Shaping a nanobody against a Diversispora HMG box protein

The binder covers a mostly helical surface of an HMG box domain-containing protein from Diversispora. A helix near the start of the chain and a later helical stretch form a hydrophobic patch, with polar and charged residues around its rim. The structures and binding effects described here are inferred by computation, not observed in experiments.

Target sequence: MDLQTRANNLLINLNIHPPPNIENVINSKNFKKSSRRHGNYTGFKLLRFNVANKSKLLGENNPFIISKISNFLWENSTKREKSEYIDLAKRIKALLRNKKMTIP

Starting nanobody: QVQLVESGGGLVQVGGSLRLSCVVSGSTRYIVNMGWYRQAPGKRREMVADINFLGDTKYAGSVKGRFTISRDNAKKTSYLQMNNVKPEDTGVYYCRLQQKDEYWGQGTQVTVSS

Modelled complex:
Amino acid sequence: MDLQTRANNLLINLNIHPPPNIENVINSKNFKKSSRRHGNYTGFKLLRFNVANKSKLLGENNPFIISKISNFLWENSTKREKSEYIDLAKRIKALLRNKKMTIP
Amino acid sequence: QVQLVESGGGLVQVGGSLRLSCVVSGSTRYIVNMGWYRQAPGKRREMVADINFLGDTKYAGSVKGRFTISRDNAKKTSYLQMNNVKPEDTGVYYCRLQQKDEYWGQGTQVTVSS
Repeated sequence: MDLQTRANNLLINLNIHPPPNIENVINSKNFKKSSRRHGNYTGFKLLRFNVANKSKLLGENNPFIISKISNFLWENSTKREKSEYIDLAKRIKALLRNKKMTIP
Repeated sequence: QVQLVESGGGLVQVGGSLRLSCVVSGSTRYIVNMGWYRQAPGKRREMVADINFLGDTKYAGSVKGRFTISRDNAKKTSYLQMNNVKPEDTGVYYCRLQQKDEYWGQGTQVTVSS
């Protein structure tokens, strides 16, 4: 199956709005690996993270396909949908900052 | 309640050009795959052109080099530019939207006069 057909099938079956619960994000294995390397979270990065996770569950791991779909979904999301991901990113930043401040 | 509305069909002389449009309305946020099919009297409906959400296209061999499919995601519209038309291009042209479900337009008649 070619890359075009795989990307089409993935997009048809993806549902990434609304964003996942904050607990599901911060407790995931892939997020913990990512947060060790870079702490700057944006709404788009969280949308891409959600696309990657759901794509893996659907049997798609190709990063090129995941990037193409993430760009498309972000560009075609409403202002409200984007703001939900942006708000999630702000809440995660605040949560991680508070953990650092409360633990010696 | 997704609806597809084709426009731009009509009479065109052999060698001429025609542009078909298909506007998607209703409760759909994204346009995944769009396509154009056609049916001549007494024949089965056949694929003419297809375009996916990335802009990749496929064409029937009989129309390659003469027809061009395109899309405008902001307008939820697909276009079929028909150039150098031939008598065998005569038929009803149907817009197809493939999301999770499949949707079809009512069709628009194209008649190529010799």

Numbering is sequential along each chain and follows no antibody scheme. Swaps are always in the binder, whose loops supply positions 28 to 33 (CDR1), 50 to 58 (CDR2) and 98 to 100 (CDR3). Each round is compared with the reference, the best design so far.

Round 1. Binder F53 lies against target A7, N8, L11, I69 and F72, and its neighbor L54 against target K68. What does F53L/L54D do?

Prediction: It ranks worse, and no reliable bound structure emerges. Leucine may underfill the hydrophobic patch, or aspartate may suit the site poorly despite the nearby lysine.

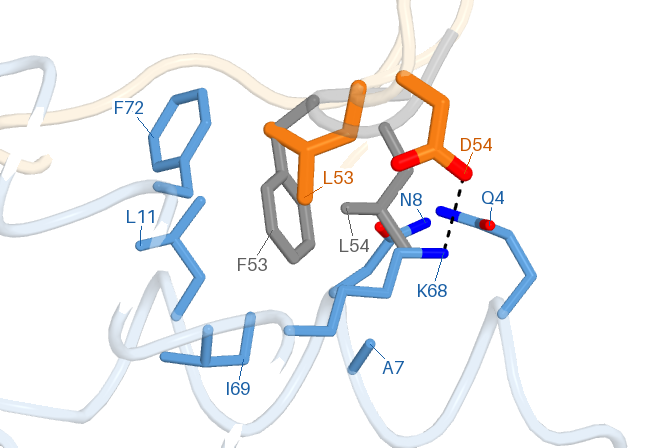
F53L/L54D near target A7, L11, K68 and F72, with old side chains gray, new ones orange and target residues blue. Only one of the repeated predictions is pictured each time, with dashes for its possible hydrogen bonds; the text goes by what most predictions agree on, which may be fewer bonds.

Round 2. Binder K58 only grazes target Q4, and Q98 has no lasting contact. How does K58R/Q98L fare?

Prediction: It ranks better and becomes the reference. R58 forms a salt bridge with target D2, hydrogen bonds to Q4 and T5, and packs against Q4, while L98 makes no consistent contact. Arginine's broad, donor-rich tip probably explains the gain, though the swaps are not tested separately.

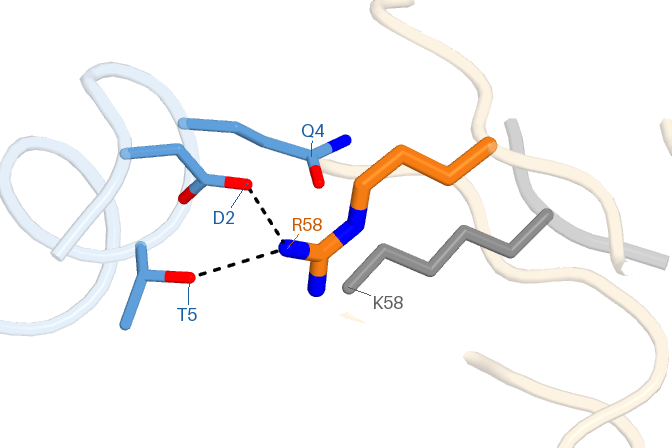
K58R beside target D2, Q4 and T5.

Round 3. Binder D50 brushes target Q4, and F53 rests on target A7, L11, I69 and F72. What follows from D50H/F53L?

Prediction: The design ranks far worse, with its placement uncertain. F53L is common to both setbacks so far, which casts suspicion on losing the ring, although histidine may add harm.

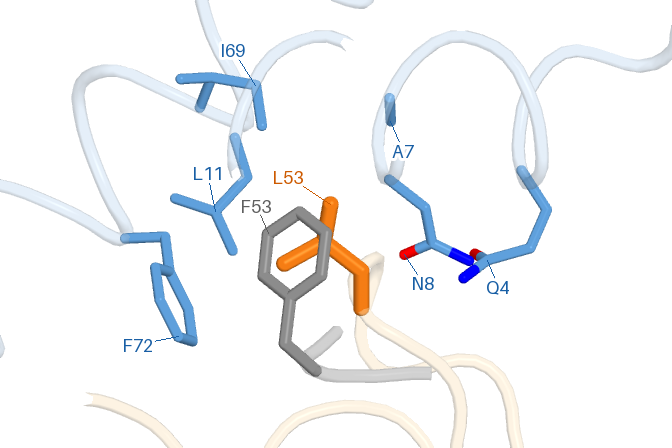
F53L among target A7, L11, I69 and F72.

Round 4. Binder Y30 packs against target L11, F72, L73 and N76, while T57 and Q99 lightly touch target Q4 and I12, respectively. What about Y30V/T57V/Q99G?

Prediction: Far weaker binding is expected, and the model settles on no clear pose. Y30 has the most contact to lose, and valine is probably too short to replace it.

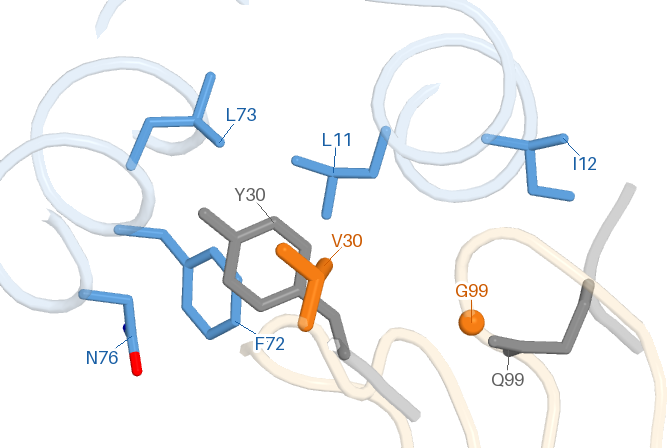
Y30V and Q99G near target L11, I12, F72 and L73.

Round 5. Binder R29 forms a salt bridge with target E81, and R58 engages target D2, Q4 and T5. How does R29D/R58S compare?

Prediction: It ranks far worse and cannot be placed reliably. Both bridging arginines are gone, and aspartate could also repel target E81.

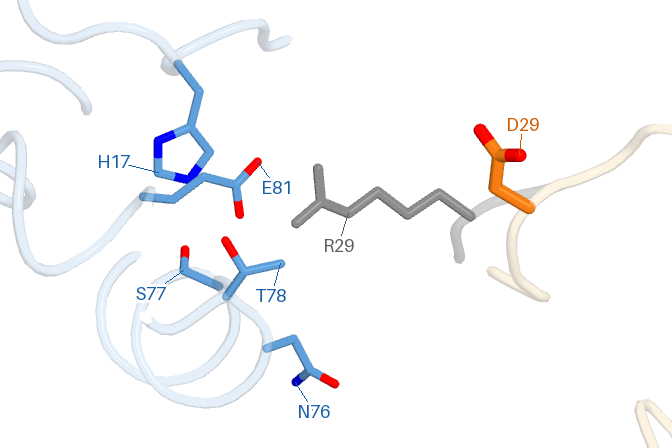
R29D, laid onto the earlier design's pose, near target N76, S77 and E81.

Round 6. Binder L54 touches only target K68, and Q99 skims target I12. What does L54W/Q99T bring?

Prediction: The pair is predicted to bind more tightly and is carried forward. W54 spreads over target Q4, A7, F64 and K68, while T99 still only skims I12. The large indole ring is the likelier contributor. Elsewhere, binder F53 reaches target K68 and binder K100 hydrogen bonds to the target L14 backbone, although binder Y30 and N52 each lose a contact.

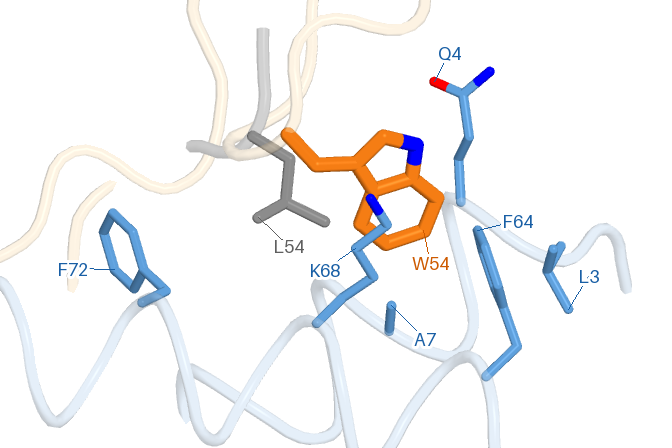
L54W beside target Q4, A7, F64 and K68.

Round 7. Binder D56 grazes target Q4, and R58 holds target D2, Q4 and T5. Where does D56S/R58K rank?

Prediction: It ranks worse. S56 merely grazes Q4, K58 loses the salt bridge and hydrogen bond, and binder V32 and L98 slip off target I12. Positive charge alone appears insufficient at 58.

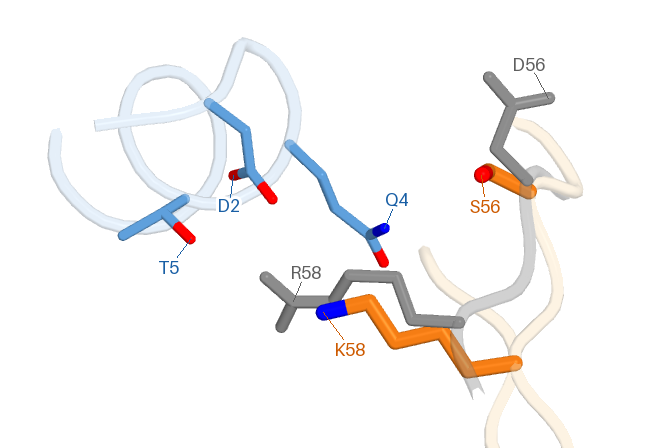
R58K and D56S near target D2, Q4 and T5.

Round 8. Binder R29 and R58 pair with target E81 and D2, respectively. What happens with R29K/R58S?

Prediction: Binding is predicted to be much weaker. Neither new residue keeps a stable contact, and binder V32, L98 and K100 also lose interactions. Serine is presumably too short to reach D2, and lysine does not preserve the E81 bridge.

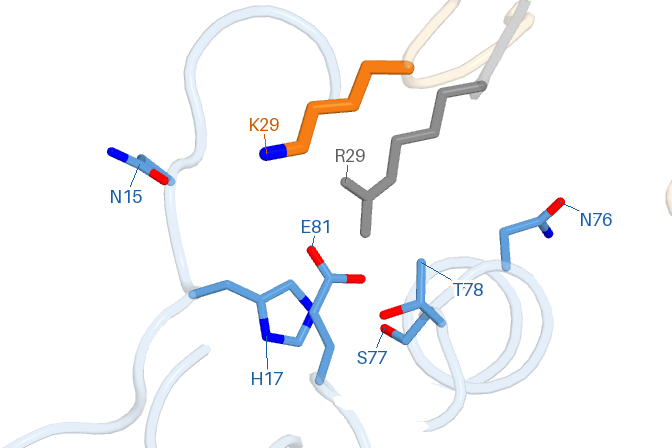
R29K near target N76, S77 and E81.

Round 9. Binder W54 covers target Q4, A7, F64 and K68, while T57 brushes Q4. How does W54I/T57Q do?

Prediction: The variant ranks worse. I54 retains only K68, and Q57 has no dependable contact. New hydrogen bonds from binder N52, D56 and R58 apparently do not offset the loss.

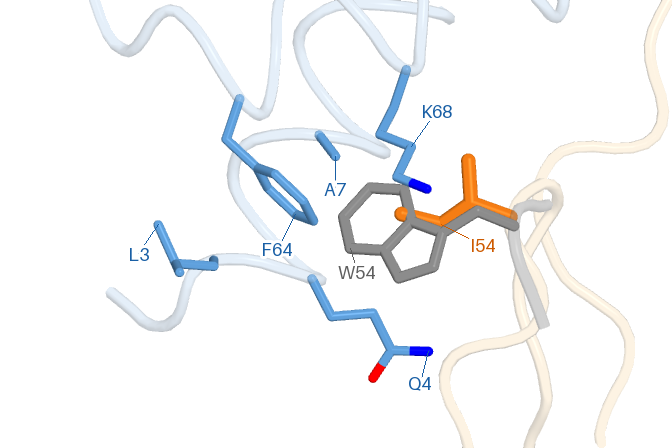
W54I beside target Q4, A7, F64 and K68.

Round 10. Binder R29 pairs with target E81, N33 grazes target N8, and W54 spans target Q4, A7, F64 and K68. What is the effect of R29Q/N33S/W54L?

Prediction: It ranks about the same, and the reference stays. The salt bridge disappears, S33 still grazes N8, and L54 keeps only K68. New hydrogen bonds from binder D50 to target Q4 and binder N52 to target N8 may compensate. Neither R29 nor W54 seems indispensable.

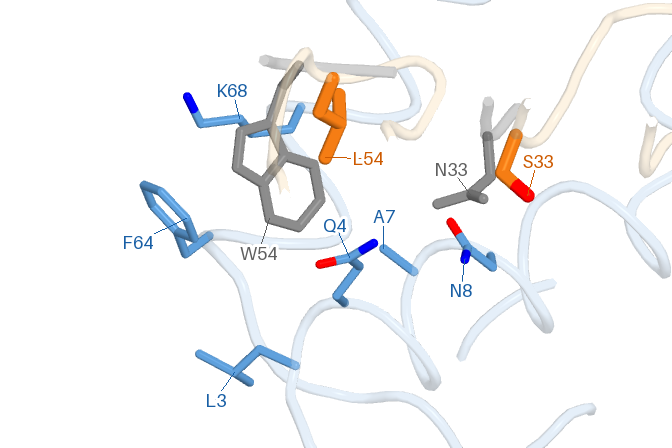
W54L and N33S near target Q4, N8, F64 and K68.

Round 11. Binder Y30 rests on target F72, L73 and N76, and R58 on target D2, Q4 and T5. What comes of Y30I/R58H?

Prediction: It ranks far worse, with no trustworthy pose. Isoleucine lacks a flat ring, and histidine is shorter than arginine and usually uncharged, so either could be responsible.

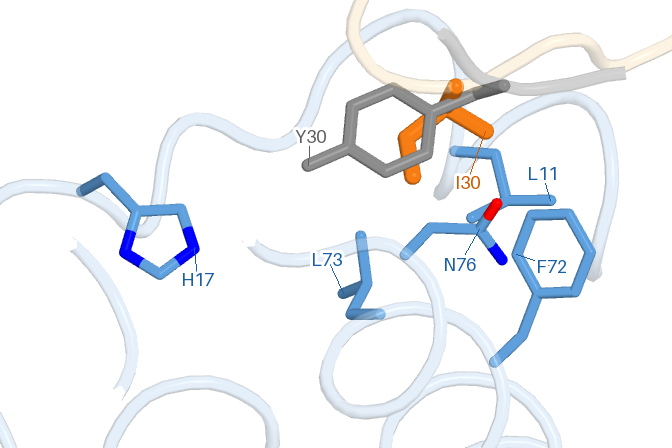
Y30I near target L11, F72, L73 and N76.

Round 12. Binder W54 lies across target Q4, A7, F64 and K68, and R58 bridges to target D2. How does W54L/R58K fare?

Prediction: It is predicted to bind far more weakly. L54 touches only K68, and K58 just brushes D2 and Q4. Since W54L is tolerated in round 10, losing arginine is the stronger suspect, perhaps compounded by the reduced packing.

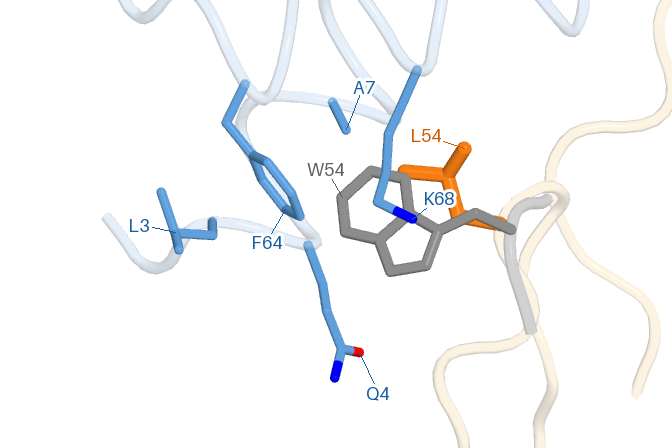
W54L beside target Q4, A7, F64 and K68.

Round 13. Binder V32 packs against target N8, L11 and I12, F53 fills the hydrophobic patch, and R58 engages target D2, Q4 and T5. What does V32P/F53I/R58I do?

Prediction: The design ranks far worse, and its binding mode is unresolved. A ring and a salt bridge go together, and proline may distort CDR1, so no single cause stands out.

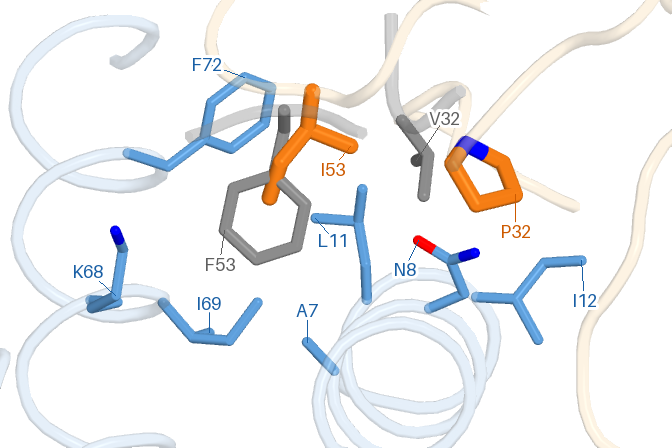
F53I and V32P near target L11, I12, I69 and F72.

Round 14. Binder Y30 contacts target F72, L73 and N76, and W54 covers target Q4, A7, F64 and K68. Binder K100 packs on target I12 and bonds to the target L14 backbone. What about Y30F/W54L/K100R?

Prediction: It ranks worse. F30 keeps all of tyrosine's partners, suggesting that the ring supplies that packing. L54 retains only K68, and R100 keeps the backbone bond without the I12 packing. These losses may account for the decline, though the missing hydroxyl could also matter.

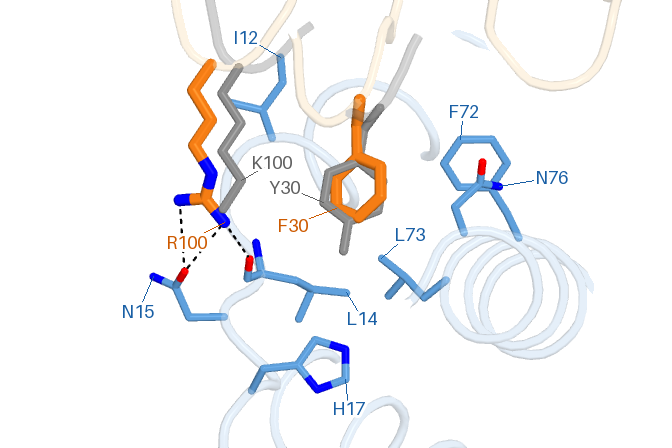
Y30F and K100R near target I12, L14, F72 and L73.

Round 15. Binder Y30 sits on target F72, L73 and N76, and N52 against target Q4. How does Y30Q/N52K compare?

Prediction: Much weaker binding is expected, and no convincing complex forms in the model. Glutamine likely suits the hydrophobic surface poorly, and lysine may crowd position 52.

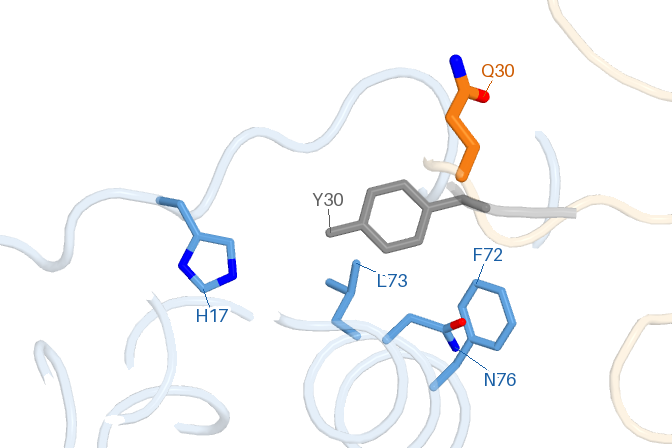
Y30Q, laid onto the earlier design's pose, near target F72, L73 and N76.

Round 16. Binder T28 has no regular contact, while N33 and D56 graze target N8 and Q4, respectively. What follows from T28I/N33S/D56S?

Prediction: It ranks better and becomes the reference. S56 packs against and hydrogen bonds to target Q4, and binder Y30 regains target L11. I28 makes no stable contact, and S33 still grazes N8. Serine 56 makes no such bond alongside K58 in round 7, so any benefit probably depends on its neighbors.

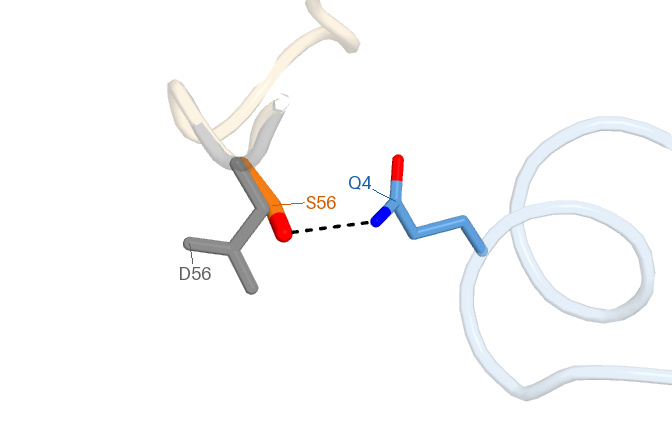
D56S beside target Q4.

Round 17. Binder Y30 covers target L11, F72, L73 and N76, and R58 holds target D2, Q4 and T5. Where does Y30R/R58H rank?

Prediction: It ranks far worse. R30 bonds to the backbone of target L11 and L14 and packs on L73, but leaves F72 and N76, while H58 only brushes Q4. The new bonds appear a poor trade for aromatic packing and the salt bridge.

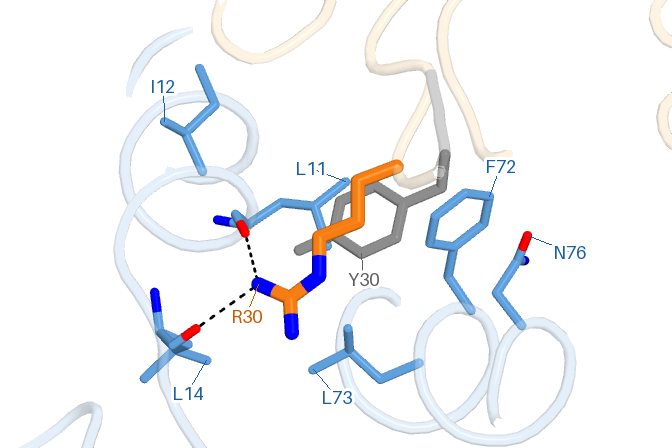
Y30R near target L11, L14, F72 and L73.

Round 18. Binder R29 pairs with target E81, and F53 packs against target A7, L11, K68, I69 and F72. What does R29I/F53V do?

Prediction: It is predicted to bind far more weakly, without a dependable pose. Round 10 tolerates losing R29, so the small valine at 53 is the likelier cause.

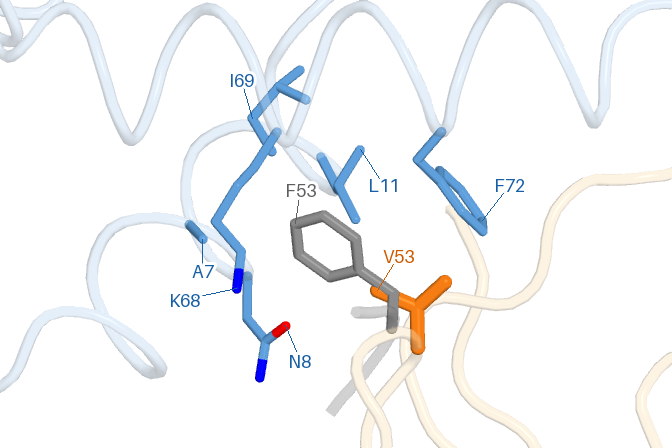
F53V among target A7, L11, I69 and F72.

The best design overall comes from round 16 and carries T28I/N33S/L54W/D56S/K58R/Q98L/Q99T. It ranks far better than the start, and its interface is modelled with confidence.

Final nanobody: QVQLVESGGGLVQVGGSLRLSCVVSGSIRYIVSMGWYRQAPGKRREMVADINFWGSTRYAGSVKGRFTISRDNAKKTSYLQMNNVKPEDTGVYYCRLLTKDEYWGQGTQVTVSS

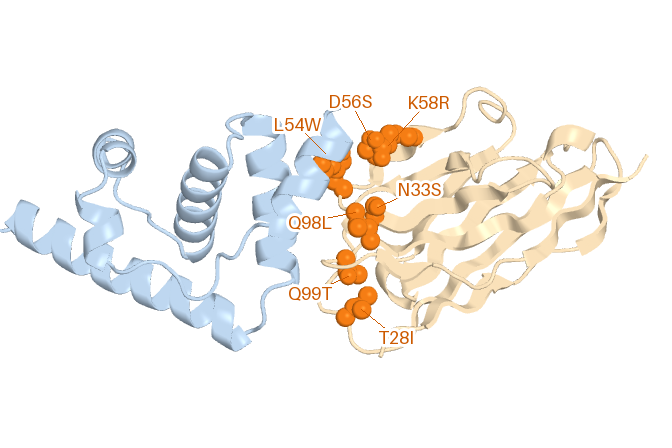
The whole final complex, with the target pale blue, the binder pale orange and side chains that differ from the start as orange spheres.

For this target, the predictions favor two aromatic anchors: binder F53 over target A7, L11, K68, I69 and F72, and binder Y30 over target L11, F72, L73 and N76. They also favor arginine at binder position 58, facing target D2, Q4 and T5. Every variant replacing one of these three ranks worse, although each also carries other swaps.

Around that core, the modelled interface favors tryptophan at 54 to reach target F64, and a small hydrogen-bonding serine at 56 beside target Q4. Hydrophobic binder V32 and L98 cover target I12, and binder K100 bonds to the backbone of target I12 and L14. The bridge from binder R29 to target E81 appears more dispensable. The predictions argue against aliphatic residues at 53, non-aromatic residues at 30, and lysine, histidine, serine or isoleucine at 58.